Designing a minibinder for an acidic patch on an XRE family regulator

This site, on an XRE family transcriptional regulator from Bacillota, posed a problem of mixed chemistry. A tryptophan and a few aliphatic side chains lay among aspartates, glutamates and asparagines, spread over helices and loops. Covering such a surface takes water away from nonpolar groups, which is favorable, but also from charged ones, which is costly.

Target sequence: MDTRKMSNGESELFEFDEDTKPYFVDYTLTDFIVKMINEKRITTAQIADLSNLEPNYINKLRIGQIKKPSRDKLLQLAFGLSFTEDETQLLLRLAGLCALYPRFKRDYIIMTCIRANKSIWECNDYLIENGVDGVVTEE

Starting 74-residue minibinder: MIQRKIYIIYRAAKKYAKELGESIDSKEATKGLEKLAKKDLKELKKLLKFVKSGKKDKSEKKKIVKKVKKLIKQ

All structures and effects on binding described here came from computation, and none was measured.

The starting binder relied mainly on its first helix. Its Gln3, Arg4 and Tyr7 lay against target Trp121, while Arg11 and Lys14 formed salt bridges with target Asp125 and Glu129. Each candidate was made from the running best, initially this design, and compared with it.

1. Carrying Met1Arg/Tyr7Arg, the binder was predicted to interact far more weakly with the target. Met1, in the terminal loop, had rested against target Ala48 and Asn52. Tyr7 had contacted target Trp121 and Glu138 and hydrogen-bonded to Asn124. Flexible, charged arginines may have replaced that packing poorly, but the candidate could not be placed reliably, and neither mutation could be blamed alone.

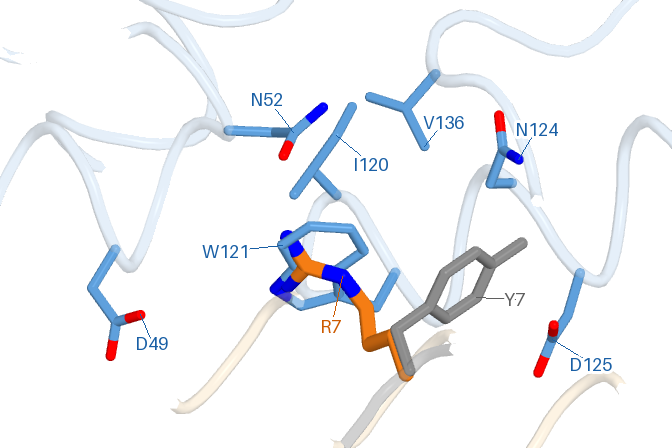
Tyr7Arg overlaid on the earlier pose, with the old side chain gray, the new one orange, and target residues, including Trp121 and Asn124, blue. Dashes in these pictures mark polar contacts in a single prediction; some don't hold up in repeat predictions, and the text doesn't count them.

2. Following Arg4Phe, the modelled complex was less stable. Arg4 had touched target Trp121 and hydrogen-bonded to target Asn52 and the backbone of Glu139. A phenyl ring cannot make those bonds, which may have mattered in this setting, although its own contacts remained uncertain.

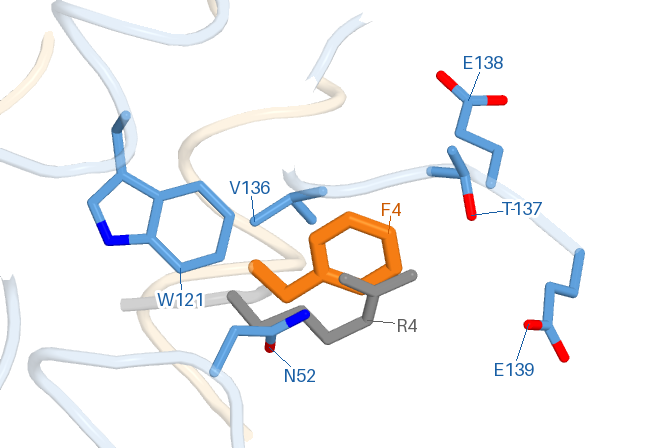
Arg4Phe with target Asn52, Trp121 and Glu139.

3. Arg11Glu made predicted binding much weaker. Arg11 had formed salt bridges with target Asp125, Glu129 and Glu138. No dependable arrangement emerged for the mutant, but placing a negative charge in this acidic cluster probably turned attraction into repulsion.

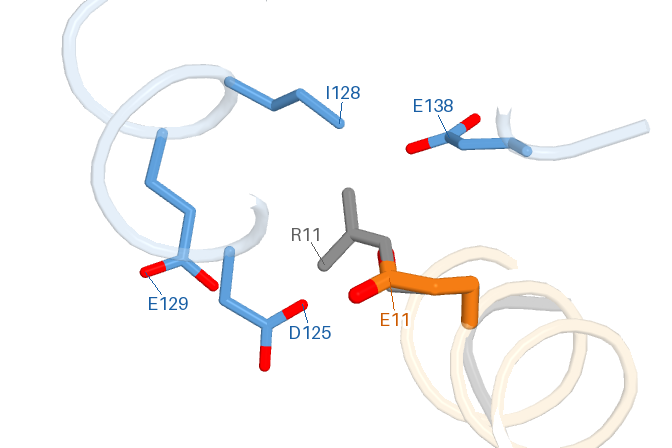
Arg11Glu overlaid on the earlier pose, with target Asp125, Glu129 and Glu138.

4. For Ile2Tyr, the computed verdict was a loss. Ile2, at the start of the first helix, had hydrogen-bonded to target Asp49 through its backbone. Tyrosine has the same backbone, and the new geometry was uncertain, so the contacts did not explain the result.

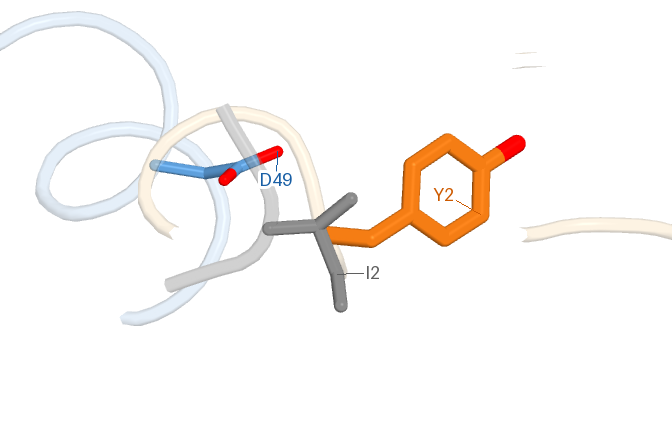
Ile2Tyr with target Asp49.

5. Gln3Lys/Arg11His was predicted to give a far worse binder. Gln3 had lain against target Asp49 and Trp121, with a backbone hydrogen bond to Asp49. The new contacts were unresolved. Histidine, shorter than arginine and mostly neutral, was unlikely to preserve Arg11's salt bridges, though the lysine may also have contributed.

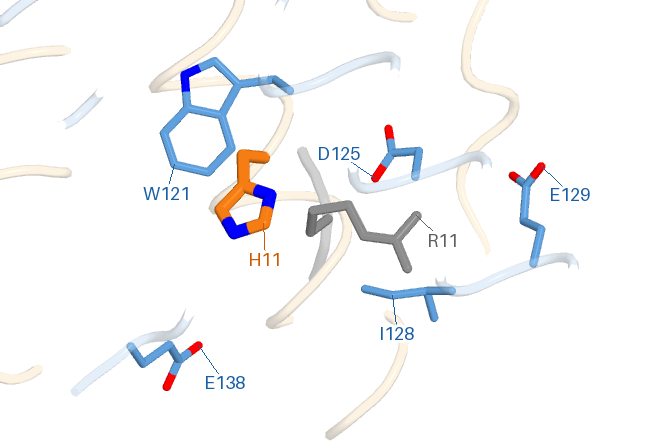
Arg11His with target Asp125, Glu129 and Glu138.

6. What Tyr7His/Ile8Tyr did to predicted binding was weaken it. Histidine may have been too small to reproduce Tyr7's packing on target Trp121 and its bond to Asn124. The neighboring Ile8 had only grazed target Glu138 and Glu139, and without a trustworthy model the effect of a ring there was unclear.

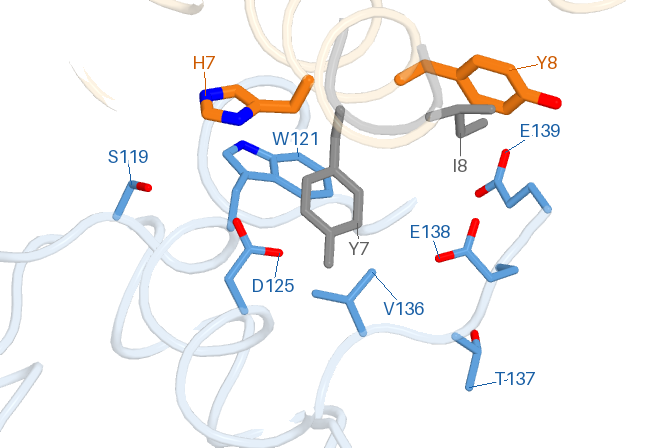
Tyr7His/Ile8Tyr with target Trp121, Glu138 and Glu139.

7. Carrying Arg4Phe/Ser26Phe, the binder formed a far stronger predicted interaction and became the running best. Phe4 exchanged arginine's hydrogen bonds for packing against target Trp121, Val136 and Glu138. In the second helix, Phe26 gave up serine's bond to target Asp125 and settled against Trp121 and Glu122. Binder Ile8 and Lys14 gained packing on target Glu138 and Glu129 respectively, while Ile2 lost its bond to target Asp49 and Gln3 its packing there. Since Arg4Phe alone had been unfavorable, adding Ser26Phe made the difference, perhaps because the two rings enclosed the tryptophan together. Ser26Phe was not tested alone.

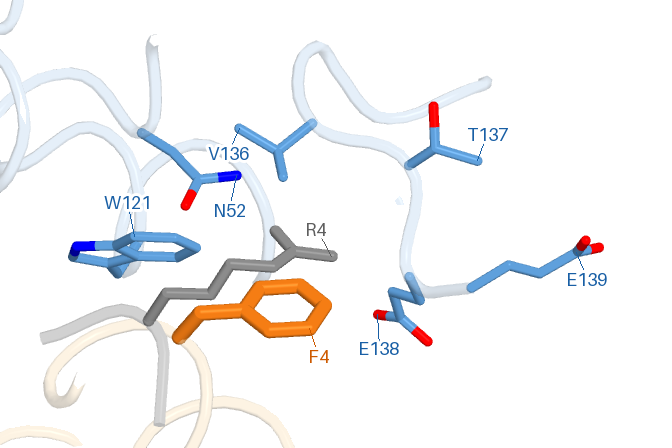
Arg4Phe with target Trp121, Val136 and Glu138.

8. Following Ile8Leu, the complex was computed to be much less stable. Leucine still touched target Glu138, but binder Tyr7 lost its hydrogen bond to Glu138 and its packing against both that residue and Asn124. Moving a side-chain branch by one carbon apparently disturbed the adjacent tyrosine.

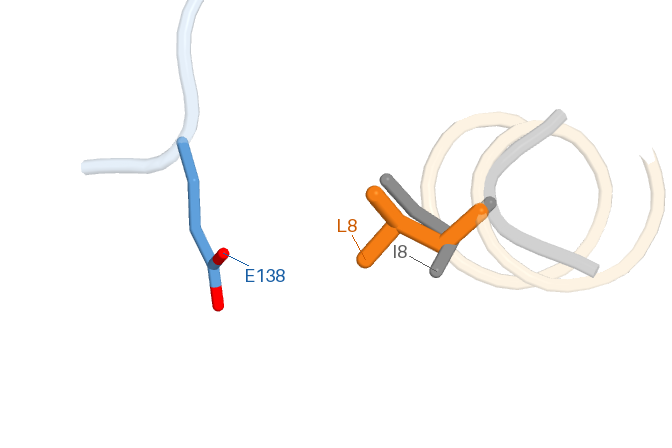
Ile8Leu with target Glu138.

9. Tyr10Pro/Lys14Arg made modelled binding far weaker. Tyr10 had contacted and hydrogen-bonded to target Asp125, while Lys14 had paired with Asp125 and Glu129. Arginine keeps the charge, whereas proline removes the hydroxyl and tends to break helices. Proline was therefore the likelier cause, but the mutations were not separated and the bound structure was uncertain.

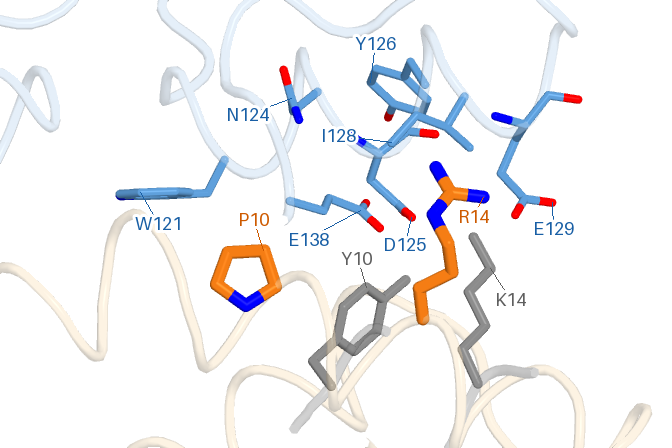
Tyr10Pro/Lys14Arg overlaid on the earlier pose, with target Asp125 and Glu129.

10. The predicted verdict on Phe4Thr was a large loss. Threonine hydrogen-bonded to target Asn52 but surrendered the ring's contacts with Trp121, Val136 and Glu138. Binder Tyr7 also let go of target Glu138, and Lys14 lost its salt bridge to Glu129. The new bond, even with added packing of binder Phe26 on target Asp125, seemed poor compensation.

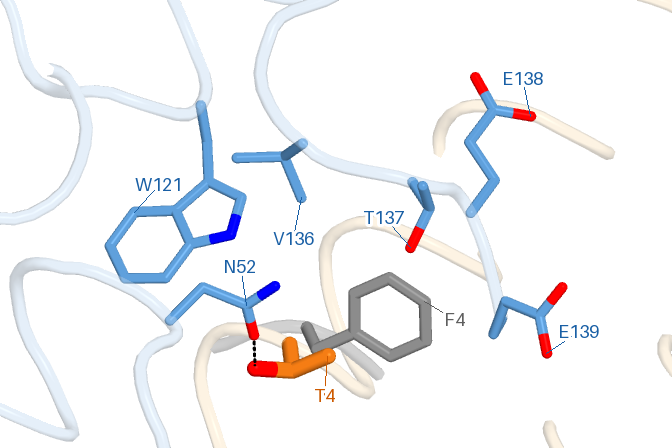
Phe4Thr with target Asn52, Trp121 and Val136.

11. Phe4Tyr/Lys14Glu gave a much worse binder in the prediction, with no reliable placement. Glutamate probably repelled target Asp125 and Glu129, the lysine's former partners. Whether position 4 could accept a hydroxyl near target Trp121 and Val136 remained open.

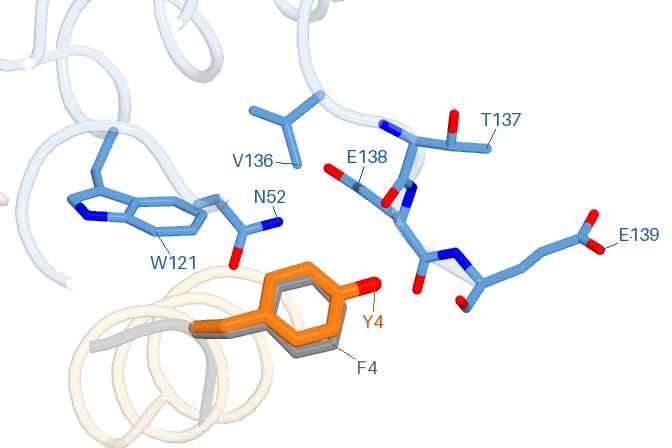
Phe4Tyr overlaid on the earlier pose, with target Trp121 and Val136.

12. What Tyr7Arg did to computed binding was weaken it greatly. In the running best, Tyr7 lay against target Trp121, Asn124 and Glu138 and hydrogen-bonded to the latter two. Arginine's contacts could not be established, but this single mutation suggested that positive charge was no substitute for the phenol ring, even near acidic residues.

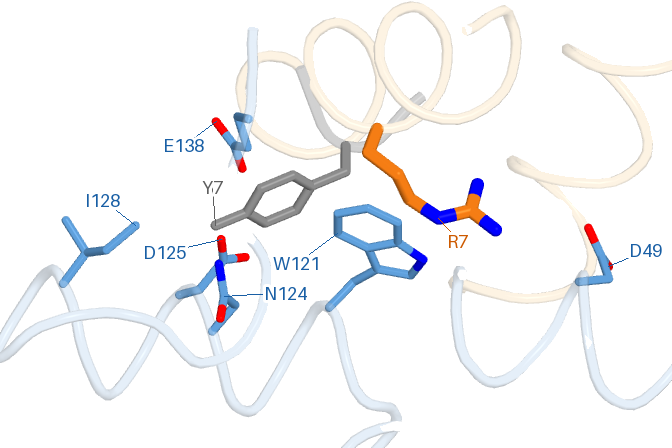
Tyr7Arg with target Trp121, Asn124 and Glu138.

13. Carrying Tyr10Asn/Phe26Met, the binder was predicted to hold the target far more weakly. Two rings disappeared together: Tyr10 from target Asp125, and Phe26 from target Trp121 and Glu122. Asparagine may have lacked the reach and methionine the flat surface, but the model was too uncertain to tell.

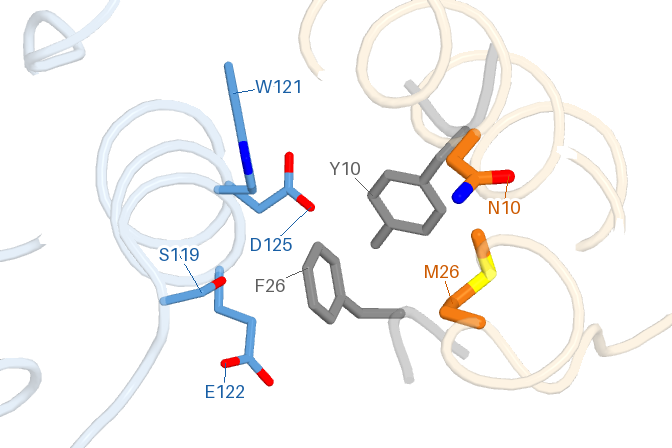
Tyr10Asn/Phe26Met with target Trp121, Glu122 and Asp125.

14. Following Tyr7Asp, the predicted complex was far less stable and its geometry unclear. Aspartate might have repelled target Glu138. However, positively charged arginine had also fared badly here, so losing tyrosine's ring and hydroxyl was the simpler explanation.

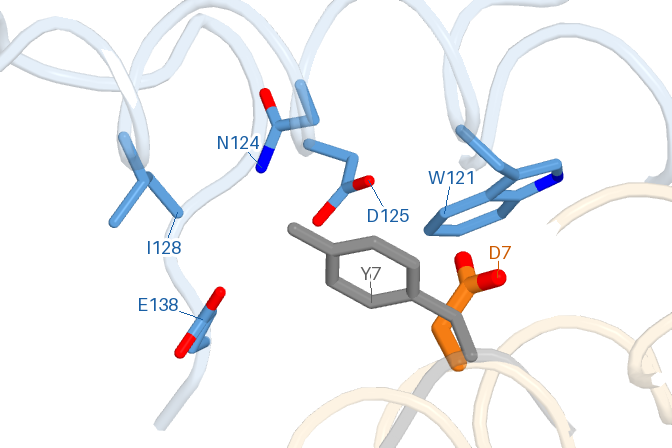
Tyr7Asp overlaid on the earlier pose, with target Trp121, Asn124 and Glu138.

15. Phe4Asn made predicted binding weaker. Asparagine kept contact with target Trp121 but not Val136 or Glu138. Binder Gln3 regained packing on target Asp49, while Tyr7's bond and Ile8's contact to target Glu138 vanished. Staying against the tryptophan may explain why this cost less than threonine had.

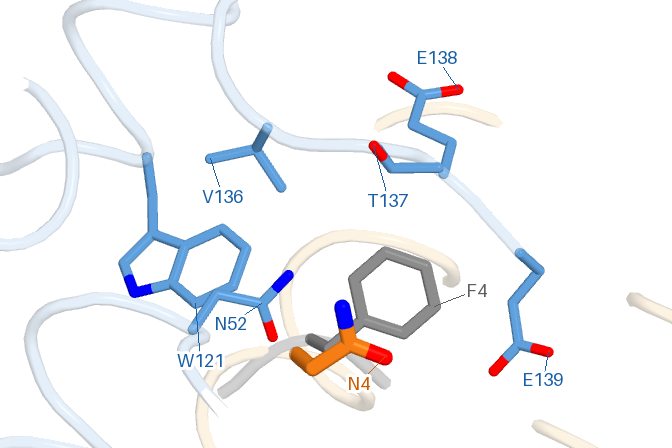
Phe4Asn with target Trp121, Val136 and Glu138.

16. For Ser23Asp, the computed verdict was a gain, and the candidate became the running best. Neither residue at this binder loop position touched the target consistently. Elsewhere, binder Lys18 gained a salt bridge to target Glu129 and Phe26 gained packing on target Asp125, while Lys14 lost its salt bridges to both. The benefit was presumably indirect, and the contacts did not reveal its cause.

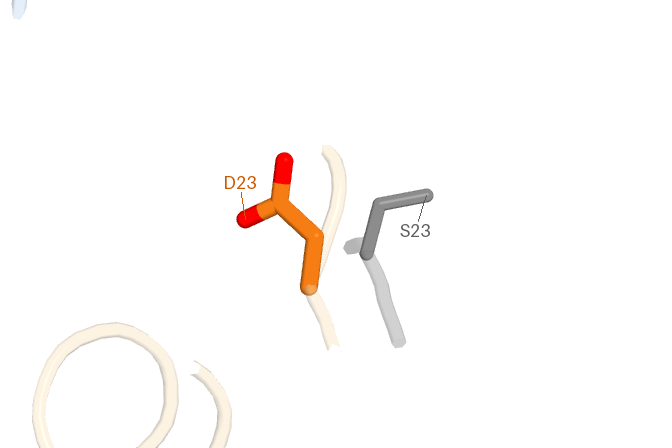
Ser23Asp, with no target residue near enough to be drawn.

The best design overall carried Arg4Phe/Ser23Asp/Ser26Phe and was predicted to bind far better than the start, with a confidently modelled interface.

Final sequence: MIQFKIYIIYRAAKKYAKELGEDIDFKEATKGLEKLAKKDLKELKKLLKFVKSGKKDKSEKKKIVKKVKKLIKQ

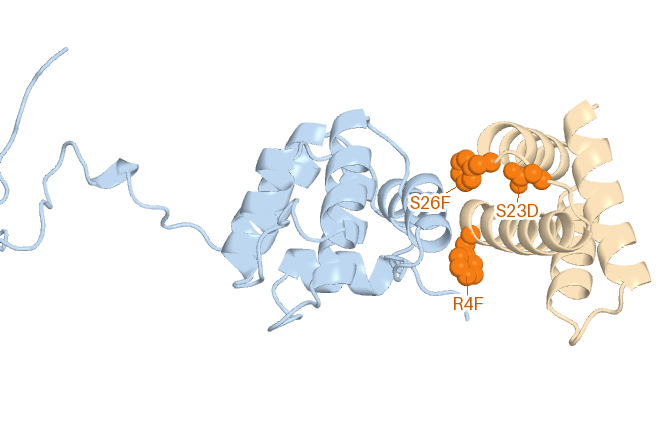
The final complex, with the target pale blue, the binder pale orange, and side chains that differ from the start as orange spheres.

The predictions favored aromatic side chains gathered around target Trp121: phenylalanines together at binder positions 4 and 26, and tyrosine at 7, which also bonded to target Asn124. Along the acidic helix, they favored Arg11 facing target Asp125 and Glu129. Binder Tyr10, Lys14 and Lys18 supported that patch, although their individual contributions were not isolated. Isoleucine was preferred to leucine at position 8, and aspartate to serine at 23, away from direct contact. The predictions argued against replacing Tyr7, shrinking Phe4 to a small polar residue, or pointing a carboxylate into the acidic cluster, and probably against proline within the first helix.